# Mutating a nanobody against a Deinococci terminase

The starting design is a 121-residue nanobody that sets all three CDR loops against a mostly helical surface of a terminase from Deinococci, whose sequence here may be a single domain. The structures and the effect of every mutation come from computational prediction, not from measurement.

Target sequence: MKELITTEQLQQGLKHYRRIARQDMLRAAETPHPDAFLKHAESRREVYALLGEHAEANDTQAVITRALELYRNLPFVTGTPEHEHPDIKGQENALENFFLLVGLDPKTRREARSKRVKLGDTP

Starting nanobody: QVQLQESGGGLVQAGGSLRLSCAASGRTSDFLLQGWYRQAPGKERELVATINIIDVTRYADSVRGRFTIARDNAKNTVYLQMNSLNPEDTAVYYCNAIKYDDSGFNLPDYWGQGTQVTVSS

Predicted starting complex, target first:
């Protein structure tokens, strides 16, 4: 698919994602599972901020490489986010949203996901 | 959730043009990604074009310069303008979108039912 987006476009996308996460944090009390919803949104915002800071000093490919490292090292969690580890699920979701933003090849994402260790298991 | 309805497919001679439309039952400004895929008989479904949340477009090499994806959030519709069609473009074309479901936790893919495009020599 092609040329990488610029770091300026990447920052624009991350800013948009941070705004969505903030809106979710503000409305969390009105959702069926407020604490889980809040934690999920907070975790997404934190990942977007970390990637945005990385993009200030690095090109898009380096930011993608960093996101893949985070994703590979993220524990695999079974269950639903309203009941099981909304923080980890939020981090996972934020990284996958970032991969959509930059157009990461799905095969590359699938390979990185397959290397994750289940929460509580030793590598 | 979201229903996607394709229209605009049909039979066209080589060198001709078609414009596909994908009407969404929800707000397209809420979609993290929208796109068009196609599947010819005996082949895997392949990506044709995408448009992301900041309107950055991407195209498969086989359609670059001939196809244009565009989004009209006022009409909750995404379009695929297909020019200079050749027989190799014959396929079922599927509209795709990614947005949070009602729970707010999941990002499922939503698919249309597909529309046939047939390009004759």

Residues are numbered sequentially along each chain, not by an antibody scheme. CDR1 lies against target Y17, N97 and L100. CDR2 meets the target helix bearing Q9 to Y17, along with L101 and V102, while CDR3 reaches target F37, H40, N93 and their neighbours. Each design is made from, and compared with, the best so far, called the parent sequence.

## Contacts across the three loops

Is Y100→S likely to strengthen binding?

No, it probably weakens it, and the parent sequence stays. In CDR3, Y100 rests against target R44 and N93 and hydrogen-bonds to N93 and N97. Serine keeps no steady contact, presumably because it is too short to reach them.

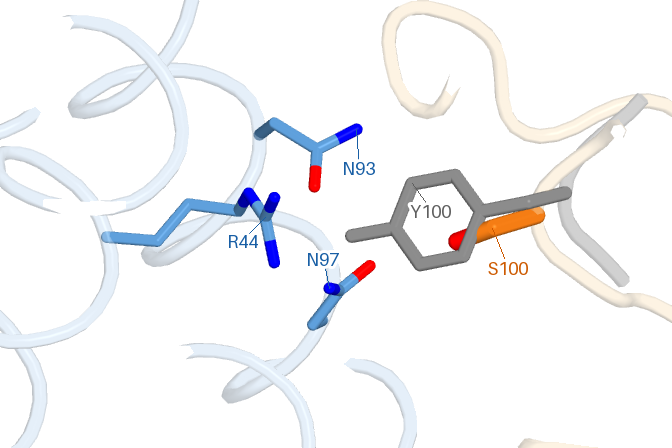
Y100→S beside target R44, N93 and N97, with the old side chain gray, the new one orange and target residues blue. The close-ups each come from a single predicted structure, whose polar contacts are dashed; the discussion ignores those that don't recur across predictions.

Can I make I53→V without losing predicted binding?

Yes, binding should improve, and V53 enters the parent sequence. Both side chains sit against target H16 and Y17 from CDR2, while binder L32 loosens its contact with target N97. The smaller valine may fit more comfortably, but the contacts do not explain the gain.

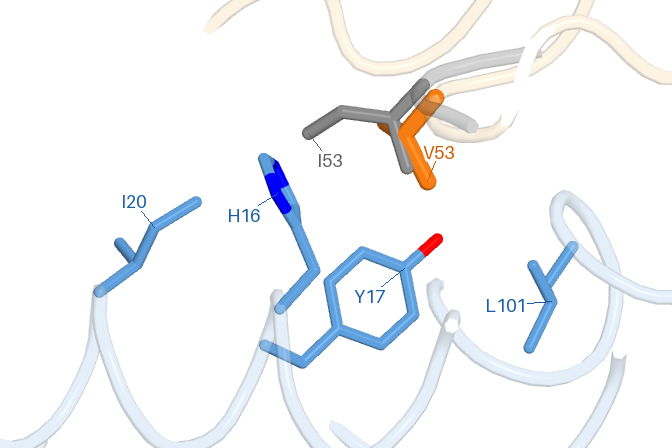
I53→V with target H16, Y17, I20 and L101.

What is the expected effect of L32→K on binding?

It is likely to be severely impaired, so leucine stays. This CDR1 leucine only grazes target Y17, N97 and L100. Lysine contacts the last two and hydrogen-bonds to N97, and binder D102 gains a salt bridge to target R27. However, binder Y100 leaves target N93 for Y17 and I20, and binder I98 loses target L100. A charge in this partly nonpolar spot seems to unsettle CDR3.

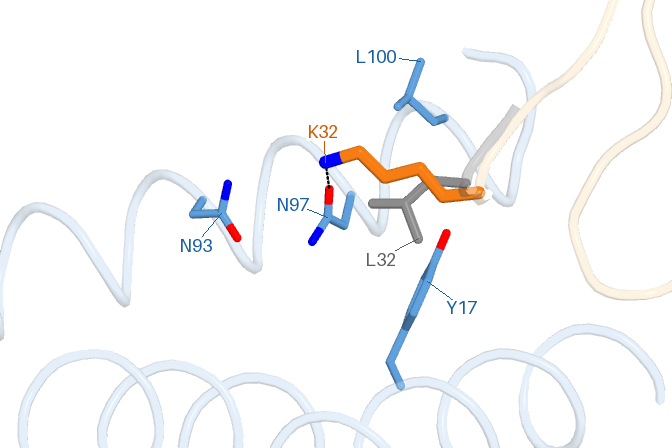
L32→K with target Y17, N93, N97 and L100.

Is L33→D predicted to be beneficial, detrimental or neutral?

Strongly detrimental, and it is dropped. Either CDR1 residue just brushes target L100, and binder R27 now comes near the like-charged target R27. These contacts say little about so large a loss, though a carboxylate beside a nonpolar leucine may be costly.

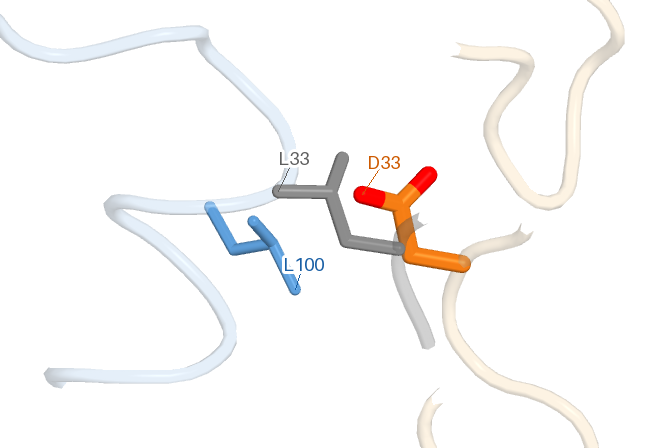
L33→D beside target L100.

Is K99→G likely to strengthen binding?

Yes, likely, and G99 joins V53 in the parent sequence. Neither residue at this CDR3 position steadily touches the target. Binder L32 regains target N97, and the two R27 side chains draw close. Glycine may let the loop settle better, an indirect effect the contacts cannot confirm.

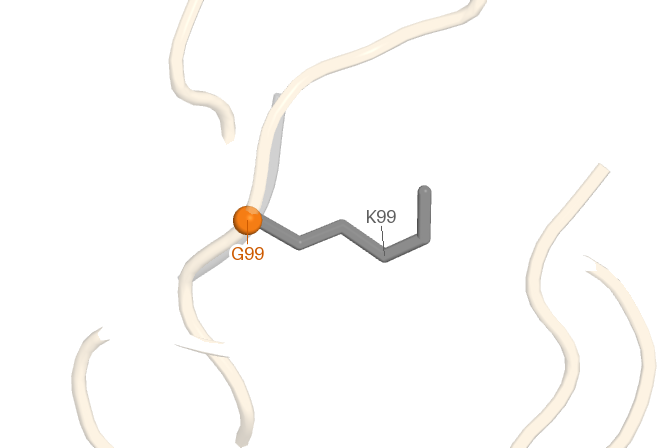
K99→G, with no target residue near enough to draw.

## CDR2 and the edge of CDR1

Can I introduce I54→S and expect to keep binding?

Yes, predicted binding holds steady, though the parent sequence keeps isoleucine. I54 lies against target Q9, Q12 and L101. Serine retains Q9 and hydrogen-bonds to the backbone of target Q9 and G13, while binder V53 and V56 pick up G13 and Q9, respectively. These gains plausibly offset the lost packing.

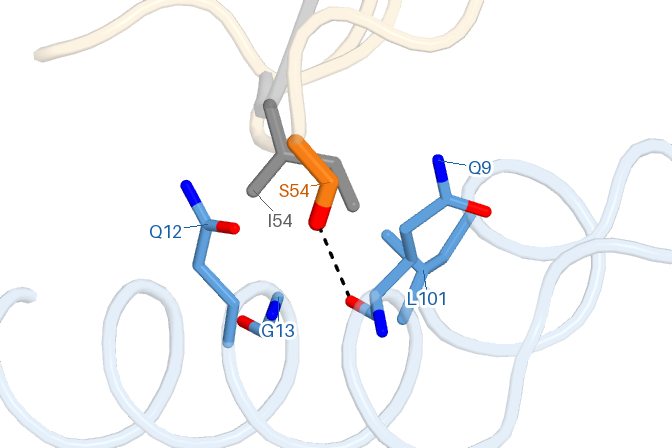
I54→S with target Q9, Q12, G13 and L101.

How should R27→Y together with D30→V compare with the parent sequence?

Binding is likely comparable, and neither CDR1 mutation is kept. Tyrosine removes the positive charge near target R27 but finds no lasting partner. At binder position 30, contact with target I20 gives way to a light touch on H16. Binder I54 and V56 also gain target G13 and Q9, so small gains and losses may cancel.

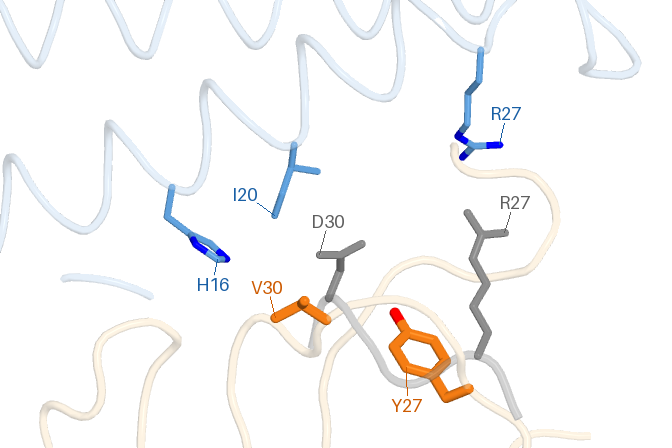
R27→Y and D30→V with target H16, I20 and R27.

Does the prediction make R27→K beneficial, detrimental or neutral?

Neutral, so arginine remains. Lysine avoids the close approach to target R27 and makes no steady contact, which suggests that this like-charge pairing costs little.

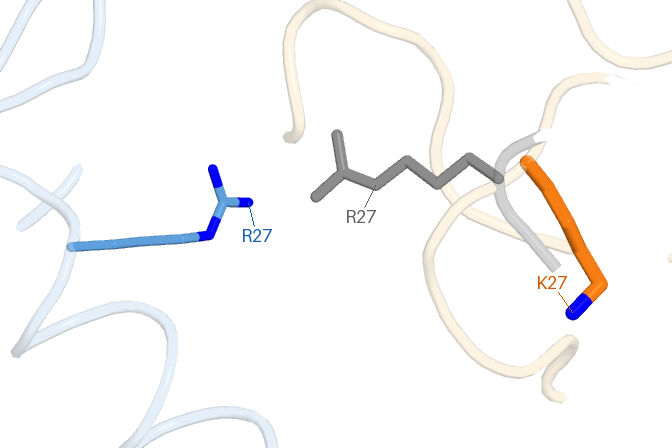
Binder R27→K near target R27.

Are R27→W and I54→H together likely to strengthen binding?

No, they probably weaken it greatly, and both are discarded. The design cannot be placed reliably on the target, so its contacts are unknown. Position 27 tolerates tyrosine and lysine, which casts suspicion on histidine crowding the space by target Q9, Q12 and L101, but neither mutation is tested alone.

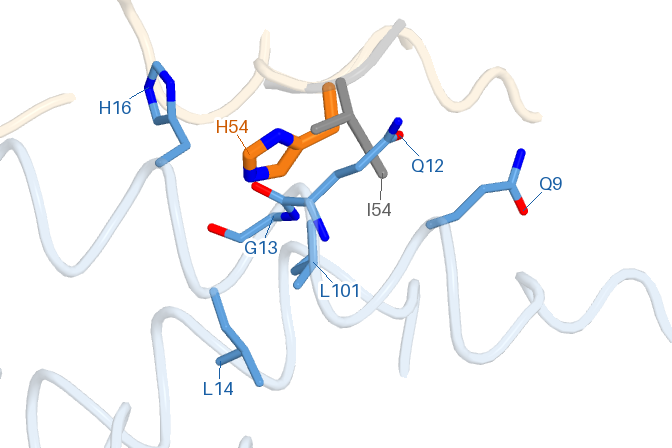
I54→H, laid onto the earlier design's pose, with target Q9, Q12, G13, L14, H16 and L101.

Can I use N52→S without giving up predicted binding?

No, binding likely drops sharply, and asparagine stays. In CDR2, N52 hydrogen-bonds to the backbone of target L101. Serine has no stable contact and is probably too short to make that bond.

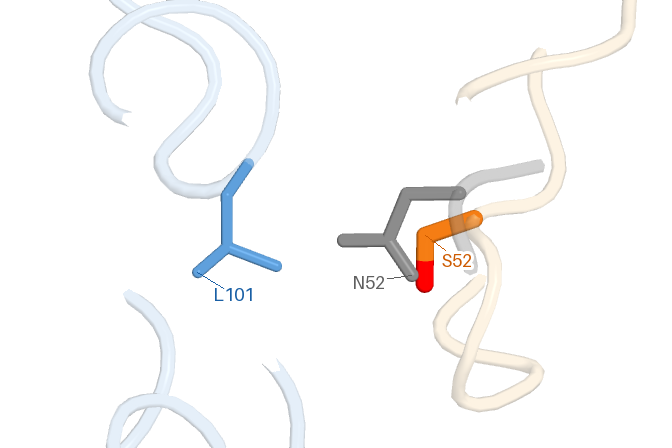
N52→S beside target L101.

## CDR3 and the flanking contacts

What binding outcome is expected for I98→F?

Likely about the same, so the parent sequence stands. Both residues lean on target L100 from CDR3, and the larger ring finds no additional partner.

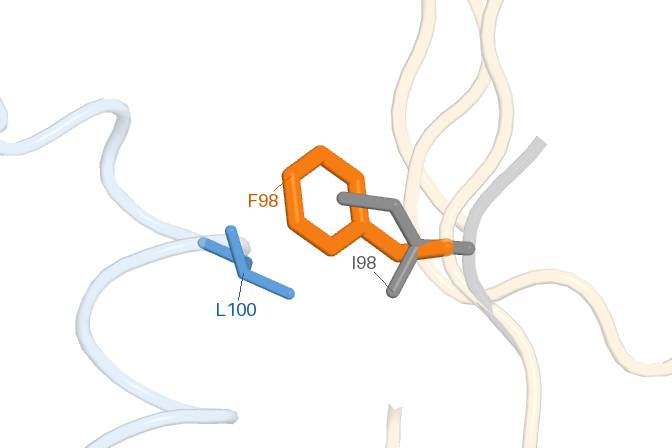
I98→F beside target L100.

Is S103→Y expected to help, harm or make no difference?

It is expected to harm binding and is left out. Serine and tyrosine alike only skim target F37, and binder Y100 gains contact with target R44. The contacts do not account for the loss at this CDR3 position.

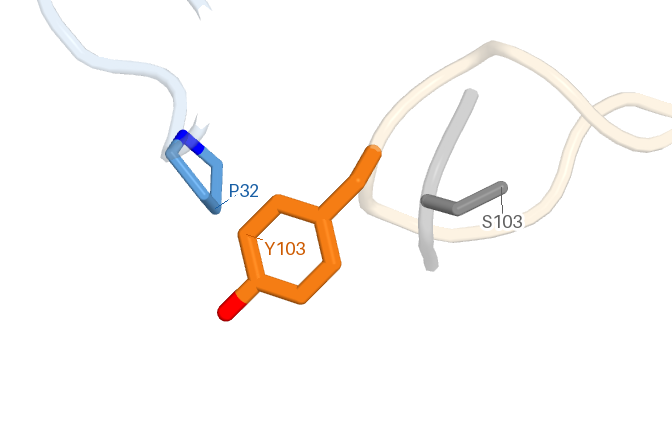
S103→Y near target P32.

Is R58→W likely to strengthen binding?

No, it is probably neutral, and arginine is retained. In the parent sequence, this CDR2 residue touches target G103. Tryptophan also covers target K2 and V102, and the two R27 side chains move apart. Covering more of these target loops apparently adds little.

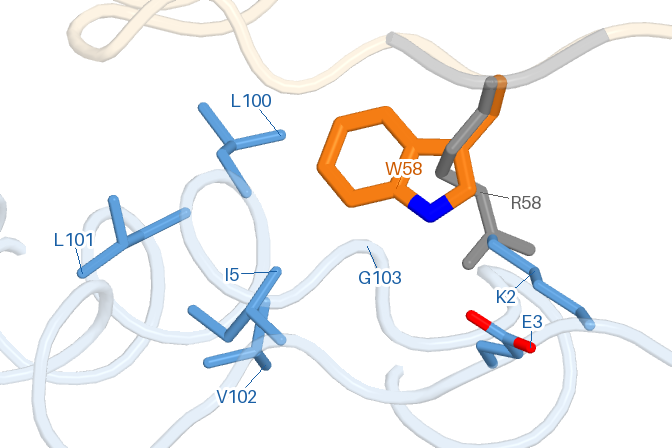
R58→W with target residues including K2, V102 and G103.

Can I combine L32→M and Y100→W without losing predicted binding?

Yes, binding should improve, and both enter the parent sequence. M32 keeps target Y17 and N97 but lets go of L100. W100 gives up tyrosine's hydrogen bonds to target N93 and N97 and lies across H40, R44 and N93. Binder L33 and L107 gain target L100 and N93, respectively. Broader packing may outweigh the lost bonds, though neither mutation can be credited alone.

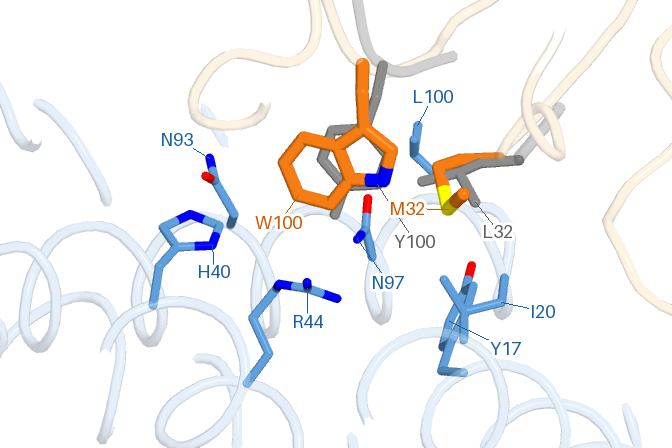
L32→M and Y100→W with target residues including Y17, H40, R44, N93 and N97.

How is M32→V expected to affect binding?

It likely changes little, and methionine stays. Valine keeps target Y17 and N97 and adds L100, suggesting that this site accepts several nonpolar shapes.

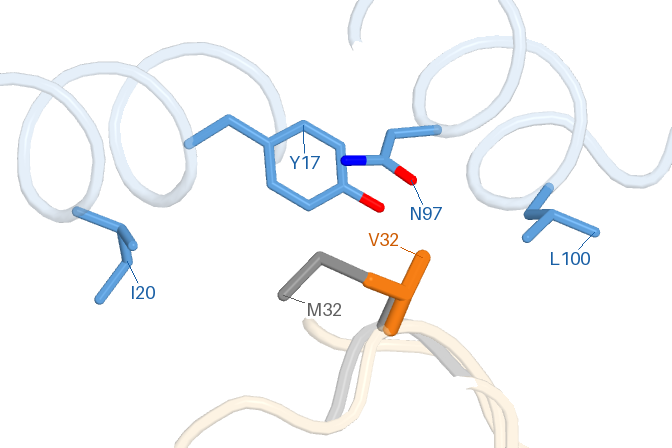
M32→V with target Y17, I20, N97 and L100.

Is I98→L with F105→D predicted to be beneficial, detrimental or neutral?

Strongly detrimental, and neither is adopted. L98 preserves the contact with target L100, but D105 loses the whole patch that phenylalanine covers: target A36, F37, H40, P81 and E82. Binder L107 also shifts from target N93 to L100. Replacing the ring with a negative charge near E82 is the likelier cause, although the pair does not isolate it.

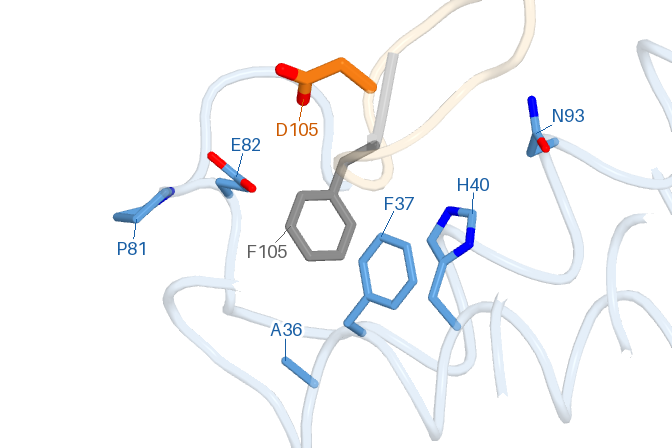
F105→D with target A36, F37, H40, P81, E82 and N93.

## The whole interface

The best design carries L32→M, I53→V, K99→G and Y100→W, and its predicted binding is far better than that of the starting design, with a confidently modelled interface.

Final nanobody: QVQLQESGGGLVQAGGSLRLSCAASGRTSDFMLQGWYRQAPGKERELVATINVIDVTRYADSVRGRFTIARDNAKNTVYLQMNSLNPEDTAVYYCNAIGWDDSGFNLPDYWGQGTQVTVSS

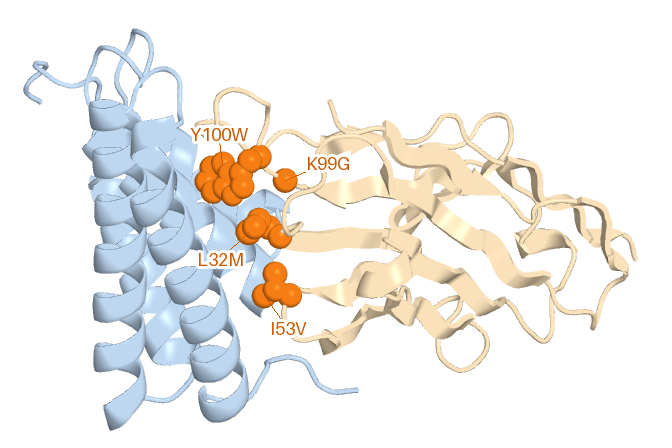
The final complex, with the target pale blue, the binder pale orange and side chains that differ from the start as orange spheres.

The predictions favor a binder with large aromatic residues in CDR3: W100 across target H40, R44 and N93, and F105 on the patch around target F37 and P81. They favor nonpolar side chains at binder positions 32, 33 and 98, around target Y17, N97 and L100, and glycine over lysine at binder 99. In CDR2 they prefer N52 for its bond to the target backbone and valine at 53, while 54 accepts either isoleucine's packing or serine's hydrogen bonds. Binder positions 27 and 58 appear to offer little gain.

The computed results argue against lysine at binder 32, aspartate at 33, serine at 52 or 100, and tyrosine at 103. Histidine at 54 and aspartate at 105 are also suspect, though each appears only alongside another mutation.